# Mutating a minibinder against UPF0738 protein BpOF4_01860

The target is UPF0738 protein BpOF4_01860.

Target sequence: MKKLNVLEITKNSEGYAAACEHTFTQDEIKGIKAGERMLVDSDGLALIYIIEDDEQFYYVSFGQNTWPMLDEAYKTETPLILEFDSNHTLELVQLHAELDFLLENIEGNSNYGEELETAVCEVFKKTV

Starting binder: MESAEEVYEKAMELLKRALTVDEIEAMELMSEAKKLVHGFKDYVEEFEEFKKTFEKVRRNGLRQ

In silico complex, binder last:
């Protein structure tokens, strides 16, 4: 399955923008939609958002370096926009709801592993 | 050249396996099944119904 690594998340006047690596052609990008689903990659210490076209699913991977900005978007309920290039973007709809579900389920759940749970709690569930 | 029946049987085997593995592996199996059934309208509709059921089961299992 094709995996897109998010390189960075930046805040701008329109929301939060996630820059990613990809090998899609412009025609392929036109067929991609938000899958409205998030998963945990415990081994990679990453949070995954699913995107899809008519043929298959693809992974958008949020590594630990992106979590502080992802948390900011999550806590402020601000849209997160996946940027394929300057002319092609995709709003990751349902991201807040899916991330909320994952964070609730990770706490105290041995199925995700201690390393992931610790890392997630350090960033997302920290009370300031 | 695979027949429509062979495609269906392969896709159903992948979906059955998806119910028994972790979520990441399940999505990979579902992605292969989606790819196989692409272009067969009735099979695509069955896949979408399976996807809805899988999502419901996943959420119920994770909230236990």
């Amino acid at each position: 399955m094709k995996k897109l690594n998010v390189l960075e998340i930046t805040k701008n006047s329109e929301g939060y923008a996630a820059a990613c690596e990809h090998t899609f052609t412009q025609d392929e990008i036109k067929g991609i939609k938000a899958g409205e689903r998030m998963l945990v990659d415990s081994d990679g210490l990453a949070l995954i958002y699913i995107i899809e076209d008519d043929e298959q699913f693809y992974y958008v991977s949020f590594g630990q370096n992106t979590w502080p900005m992802l948390d900011e978007a999550y806590k402020t309920e601000t849209p997160l926009i996946l940027e394929f290039d300057s002319n092609h973007t995709l709003e990751l709809v349902q991201l807040h709801a899916e991330l909320d579900f994952l964070l609730e389920n990770i706490e105290g759940n041995s199925n995700y592993g201690e390393e992931l749970e610790t890392a997630v709690c350090e960033v997302f569930k920290k009370t300031v | 050249m695979e027949s429509a029946e062979e495609v269906y049987e392969k896709a159903m085997e992948l979906l059955k396996r998806a119910l028994t593995v972790d979520e990441i592996e399940a999505m990979e199996l579902m992605s292969e099944a989606k790819k196989l059934v692409h272009g067969f309208k009735d099979y695509v509709e069955e896949f979408e119904e399976f996807k809805k059921t899988f999502e419901k089961v996943r959420r119920n299992g994770l909230r236990q």

Every structure and binding outcome here is a computed prediction, and none has been measured.

## Variant 1

Q: Binder K34, in helix 2, forms a salt bridge with target E52, hydrogen-bonds to the backbone of target D53 and lies against target D54 through F57. Binder R63, in helix 3, touches target F101. What does K34R+R63A do?

A: The calculation strongly disfavors it, so the starting design remains the parent. No reliable complex emerges. Arginine may fit the lysine's niche poorly despite keeping its charge, but either mutation could be responsible.

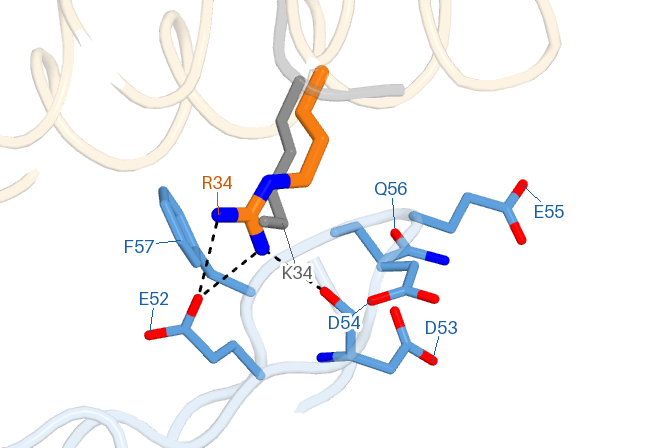
K34R beside target E52 through F57, with the old side chain gray, the new one orange and the target residues blue. The close-ups each come from a single predicted structure, whose polar contacts are dashed; some don't hold up in repeat predictions, and the text doesn't count them.

## Variant 2

Q: Binder E23, in helix 2, rests against target L39. How does the charge reversal E23R fare?

A: It is strongly disfavored and discarded. The binder cannot be placed with confidence, so repulsion from nearby target R37 is only a possible explanation.

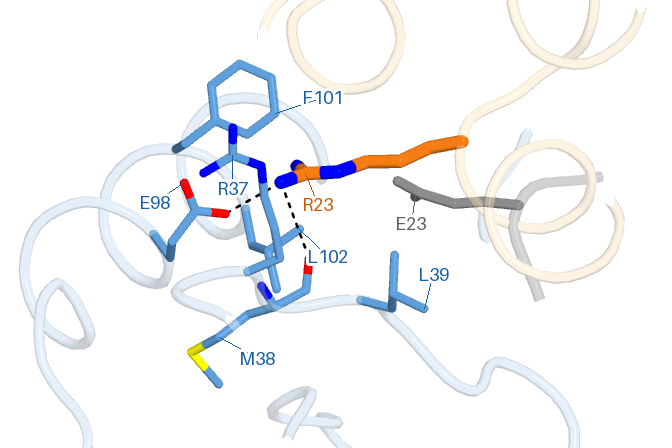
E23R near target R37, L39, E98 and F101.

## Variant 3

Q: In helix 3, binder K51 pairs with target E52 and touches target F57, while binder R58 pairs with target E98 near target R37. What follows from K51E+R58L?

A: The pair is disfavored, and the parent stands. Binder E51 still touches target F57 but faces a like charge in target E52, and binder L58 only grazes target R37. The lost salt bridges probably matter, though their shares cannot be separated.

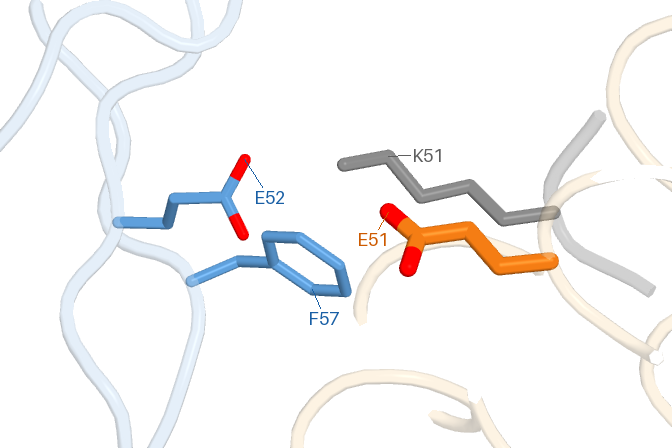
K51E with target E52 and F57.

## Variant 4

Q: Binder S31, in helix 2, touches target M1 and F57 and hydrogen-bonds to the latter's backbone. What is the effect of S31N?

A: The calculation favors it, and it becomes the parent. Asparagine keeps the serine's contacts. Elsewhere, binder E28 gains a hydrogen bond to the backbone of target M1, while binder K35 loses its backbone bond with target E55. The longer amide may reach the target strand more comfortably.

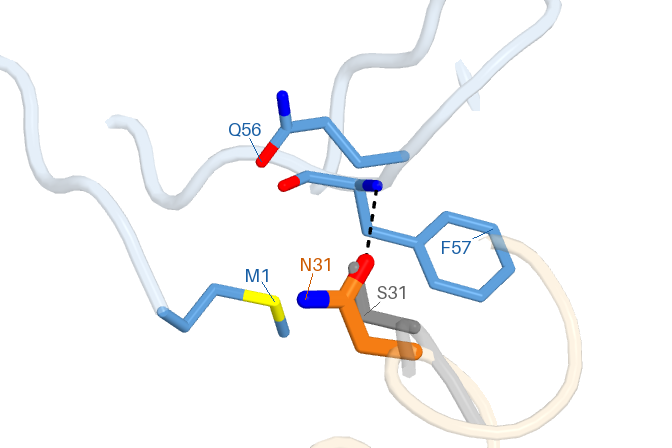
S31N with target M1, Q56 and F57.

## Variant 5

Q: With S31N in place, binder E23 still lies against target L39. How is E23R received in this parent?

A: It is strongly disfavored, so glutamate stays. The arginine merely brushes target L39, V40, L102 and Y112. Binder E28 loses hydrogen bonds to target M1 and Y59, and binder R58 loses its salt bridge to target E98, suggesting a disturbance that spreads along the interface.

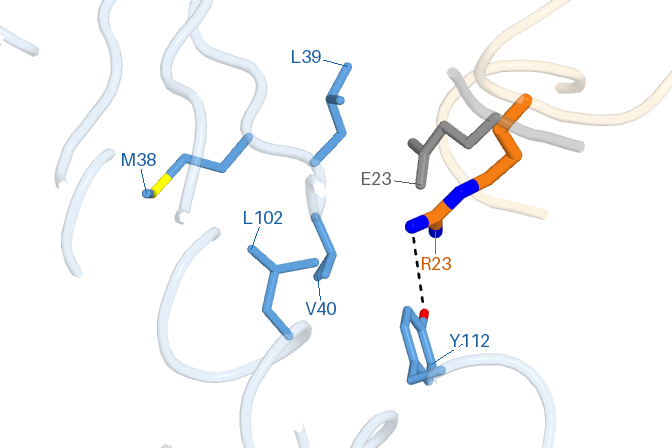
E23R among target L39, V40, L102 and Y112.

## Variant 6

Q: Binder R63, near the end of helix 3, has no lasting target contact in this parent. What does R63N change?

A: The calculation is indifferent, and the parent is kept. Asparagine finds no steady partner either, so the charge here probably contributes little.

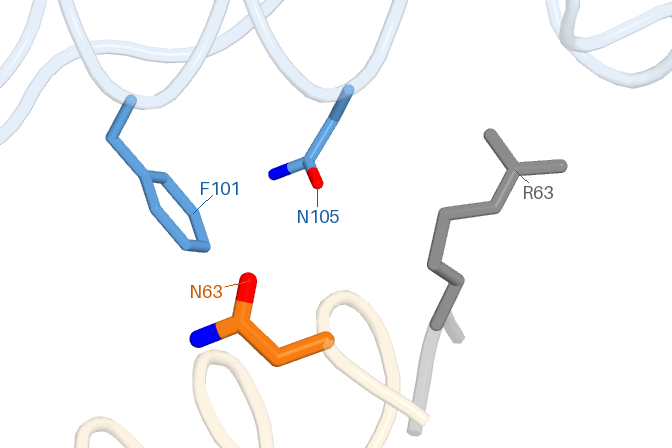
R63N near target F101 and N105, with the old binder superimposed on the new pose.

## Variant 7

Q: Binder R59, in helix 3, makes a salt bridge with target E98 and leans on target F101. What happens with R59L?

A: It is neither favored nor disfavored, and is not adopted. Leucine holds neither contact, which suggests that this salt bridge is dispensable. Water can compete well for charged groups, leaving an ion pair with little net benefit.

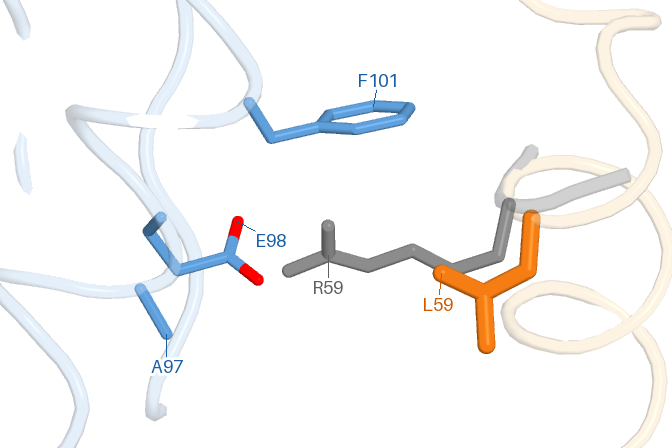
R59L with target A97, E98 and F101.

## Variant 8

Q: In helix 2, binder I24 touches target L39, and binder M27 touches target M1, R37, L39, I50 and F57. How does I24L+M27Y compare?

A: This pair is favored, and both mutations join S31N in the parent. Binder L24 now meets target D41. Binder Y27 covers target L39, I50 and F57, and its backbone hydrogen-bonds to target Y59, although binder E28 loses its hydrogen bonds. An aromatic ring plausibly suits that hydrophobic patch, but neither mutation can be credited alone.

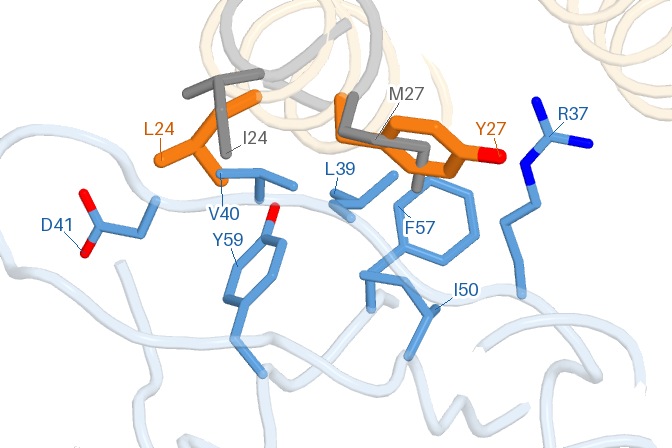
I24L+M27Y with target L39, D41, I50, F57 and Y59.

## Variant 9

Q: Binder E23 now forms a salt bridge with target R37 as well as touching target L39. Binder R58 only skims target R37. What comes of E23R+R58L?

A: The variant comes out about level with the parent, which stays. Binder R23 sits near the like charge of target R37, but pairs with target E98 and hydrogen-bonds to the backbone of target M38. Binder L58 settles against target F101. These gains may offset the lost pairing with target R37.

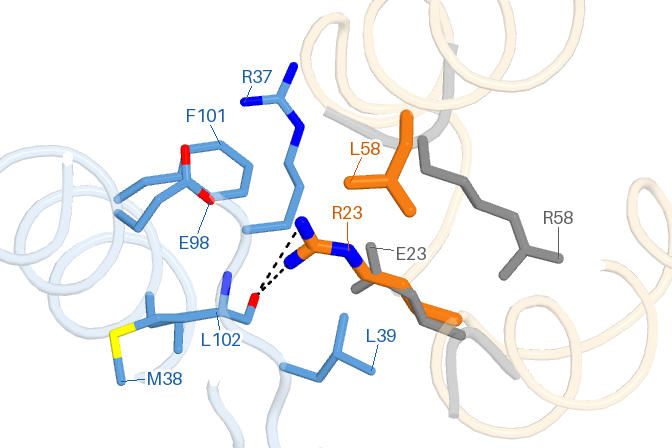
E23R+R58L with target R37, M38, L39, E98 and F101.

## Variant 10

Q: Binder N31 touches target Q56 and F57, hydrogen-bonding to the backbone of target F57 and to target Y59. Where does N31L leave the design?

A: The calculation strongly disfavors it, and asparagine is retained. There is no dependable pose to inspect. Leucine is similar in size but its side chain cannot hydrogen-bond, so it would likely leave the target's polar groups without a partner.

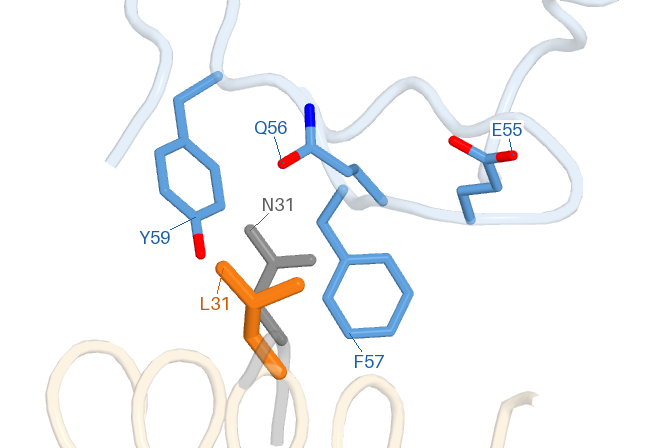
N31L beside target E55, Q56, F57 and Y59.

## Variant 11

Q: Binder H38, in a loop, touches target D54 and E55 and hydrogen-bonds to the former's backbone. The binder's own E55, in helix 3, lies against target R37 and bonds to it through the binder backbone. What does H38K+E55W do?

A: It is disfavored and dropped. Binder K38 forms salt bridges with target D54 and E55, and binder W55 touches target R37 and E98. However, the old hydrogen bonds at both sites vanish, as does the bridge from binder E23 to target R37. Those losses may outweigh the gains, with either mutation at fault.

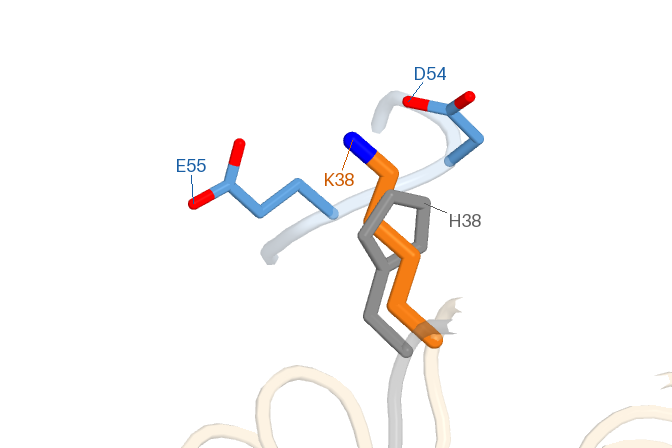
H38K with target D54 and E55.

## Variant 12

Q: Binder L24 contacts target D41, and binder F47, in helix 3, contacts target F57. How does L24R+F47M turn out?

A: The parent stays, as this variant is strongly disfavored. Binder R24 gains a salt bridge to target D41 and touches target Y59, but binder M47 scarcely reaches target F57. The backbone hydrogen bonds of binder Y27 and E55 also go. Lost aromatic packing or an awkwardly placed arginine could explain the decline.

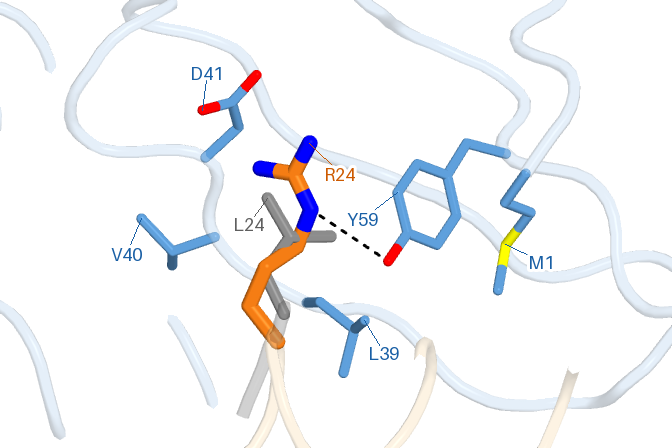
L24R among target M1, L39, D41 and Y59.

## Variant 13

Q: Binder E23 pairs with target R37 and touches target L39. What does E23R do by itself in the present parent?

A: It is strongly disfavored and set aside. Binder R23 reaches target E98 and the backbone of target M38, as in variant 9, so those contacts are not enough. The two sequences differ only by R58L, which evidently compensates. Perhaps it relieves a crowding of positive charge among binder R23, binder R58 and target R37.

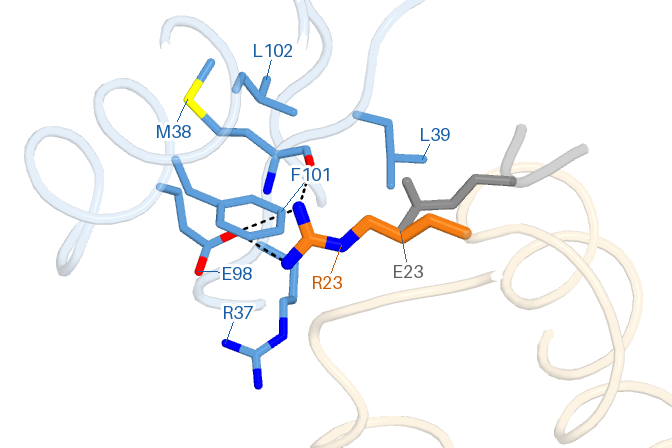
E23R with target R37, M38, L39, E98 and F101.

## Variant 14

Q: Binder L62, in helix 3, rests on target F101. What is the result of L62A?

A: The calculation shows no real preference, and leucine stays. Alanine still touches target F101, so the larger side chain seems unnecessary.

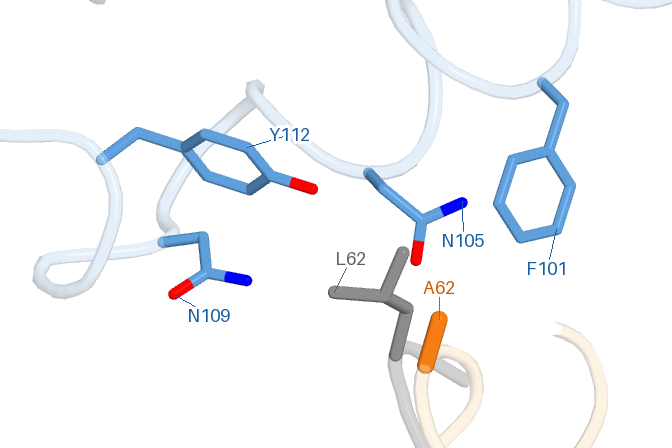
L62A near target F101, N105, N109 and Y112.

## Variant 15

Q: Binder H38 lies against target D54 and E55, bonding to the former's backbone, while binder E55 contacts target R37. How does H38Y+E55K fare?

A: It roughly ties with the parent and is not carried forward. Binder Y38 keeps the loop packing without the hydrogen bond. Binder K55 keeps the backbone bond to target R37 and adds a bond to the backbone of target G35. Both mutations may be harmless, or their effects may cancel.

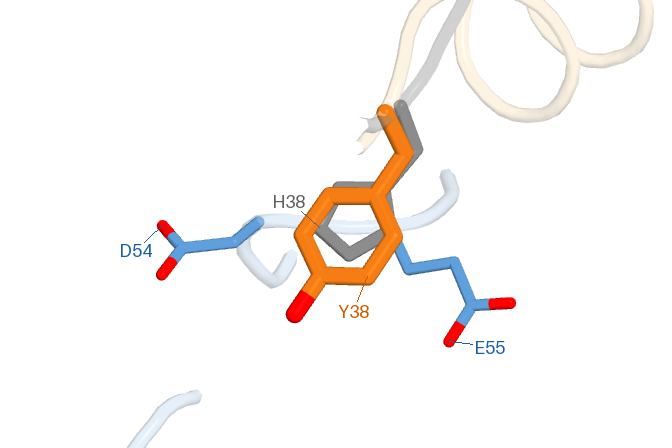
H38Y with target D54 and E55.

## Variant 16

Q: Binder E55 touches target R37 and hydrogen-bonds to it through the binder backbone. What about E55K alone?

A: The outcome is neutral, leaving the parent unchanged. Lysine makes the same contacts as in variant 15, whose similar result implies that H38Y matters little. The charge reversal is probably tolerated because the bond to target R37 uses the binder's main chain.

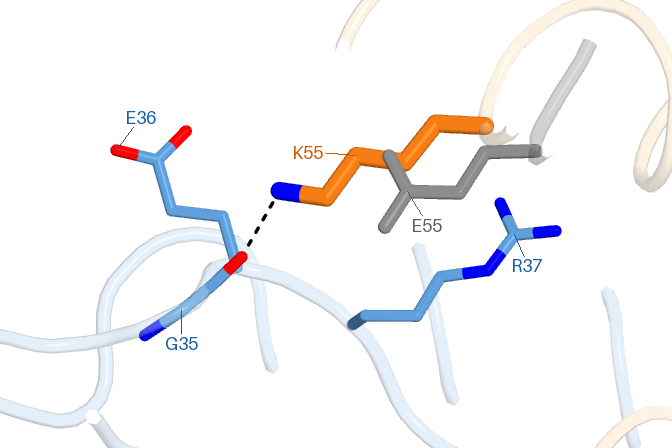
E55K with target G35, E36 and R37.

## Variant 17

Q: Binder K34 pairs with target E52, bonds to the backbone of target D53 and touches target E55 through F57. Binder K51 also touches target F57. What follows from K34Y+K51E?

A: The calculation strongly disfavors the pair, so both lysines remain. Binder Y34 touches target D54 and E55 and bonds to the former's backbone, but the salt bridge is gone. Binder E51 has no stable contact. This acidic stretch of the target likely prefers positive partners, although the two mutations' effects are not separated.

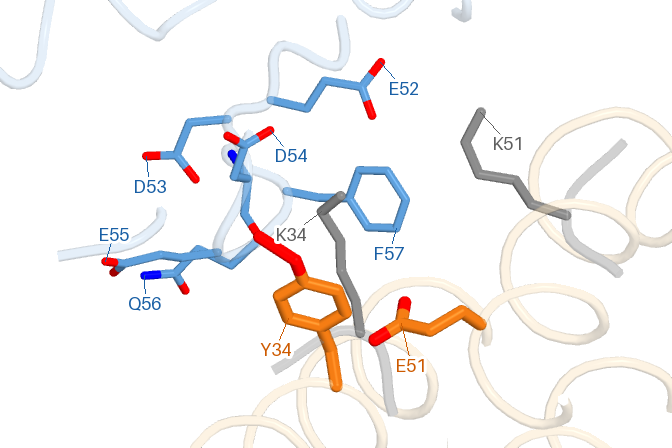
K34Y+K51E beside target E52 through F57.

## Variant 18

Q: Binder E55 contacts target R37, and binder R63 touches target F101 in this parent. What does E55D+R63E bring?

A: It is neither favored nor disfavored, and the parent holds. Binder D55 preserves the packing and backbone bond with target R37, while binder E63 hardly meets target F101. This fits a main-chain role for binder position 55 and a minor one for position 63.

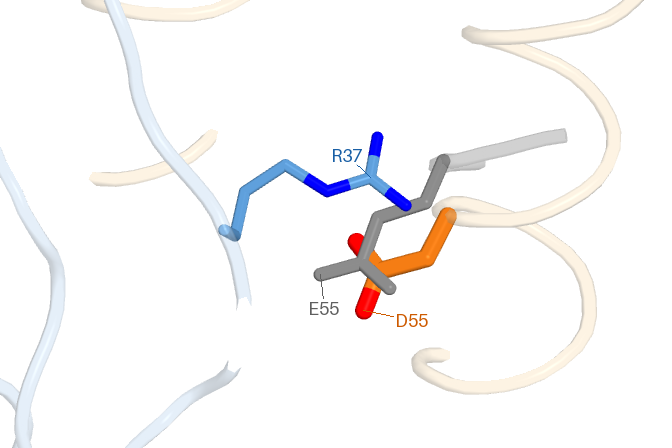
E55D with target R37.

## The resulting design and the target's preferences

The best design is variant 8, carrying I24L+M27Y+S31N. The calculation strongly favors it over the start and predicts its interface with confidence.

Final binder: MESAEEVYEKAMELLKRALTVDELEAYELMNEAKKLVHGFKDYVEEFEEFKKTFEKVRRNGLRQ

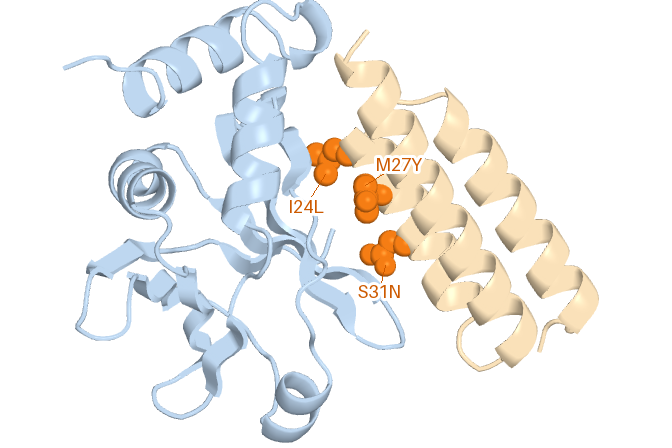
The whole final complex, with the target pale blue, the binder pale orange and the side chains of I24L+M27Y+S31N as orange spheres.

The predictions favor a binder that lays helix 2 across the target's strands. Binder position 31 calls for a side chain that can hydrogen-bond to the backbone of target F57, with asparagine preferred to serine and leucine strongly disfavored. Binder Y27, on the hydrophobic patch of target L39, I50 and F57, is favored together with binder L24.

Around that center, the predictions favor keeping binder E23 beside target R37. They also support lysines at binder positions 34 and 51, near the acidic stretch beginning at target E52, and an aromatic F47 in the binder against target F57, though that evidence comes only from paired mutations. Binder positions 59, 62 and 63 accept the replacements tried, position 38 accepts tyrosine alongside E55K, and position 55 takes either charge.

For predicted binding, the changes to avoid are N31L, E23R while binder R58 remains, and the pairs K34R+R63A, K34Y+K51E, K51E+R58L, L24R+F47M and H38K+E55W. Several of these add a salt bridge and are still disfavored, so the predictions favor preserving the existing hydrogen bonds and aromatic packing around target F57 over adding new charge pairs.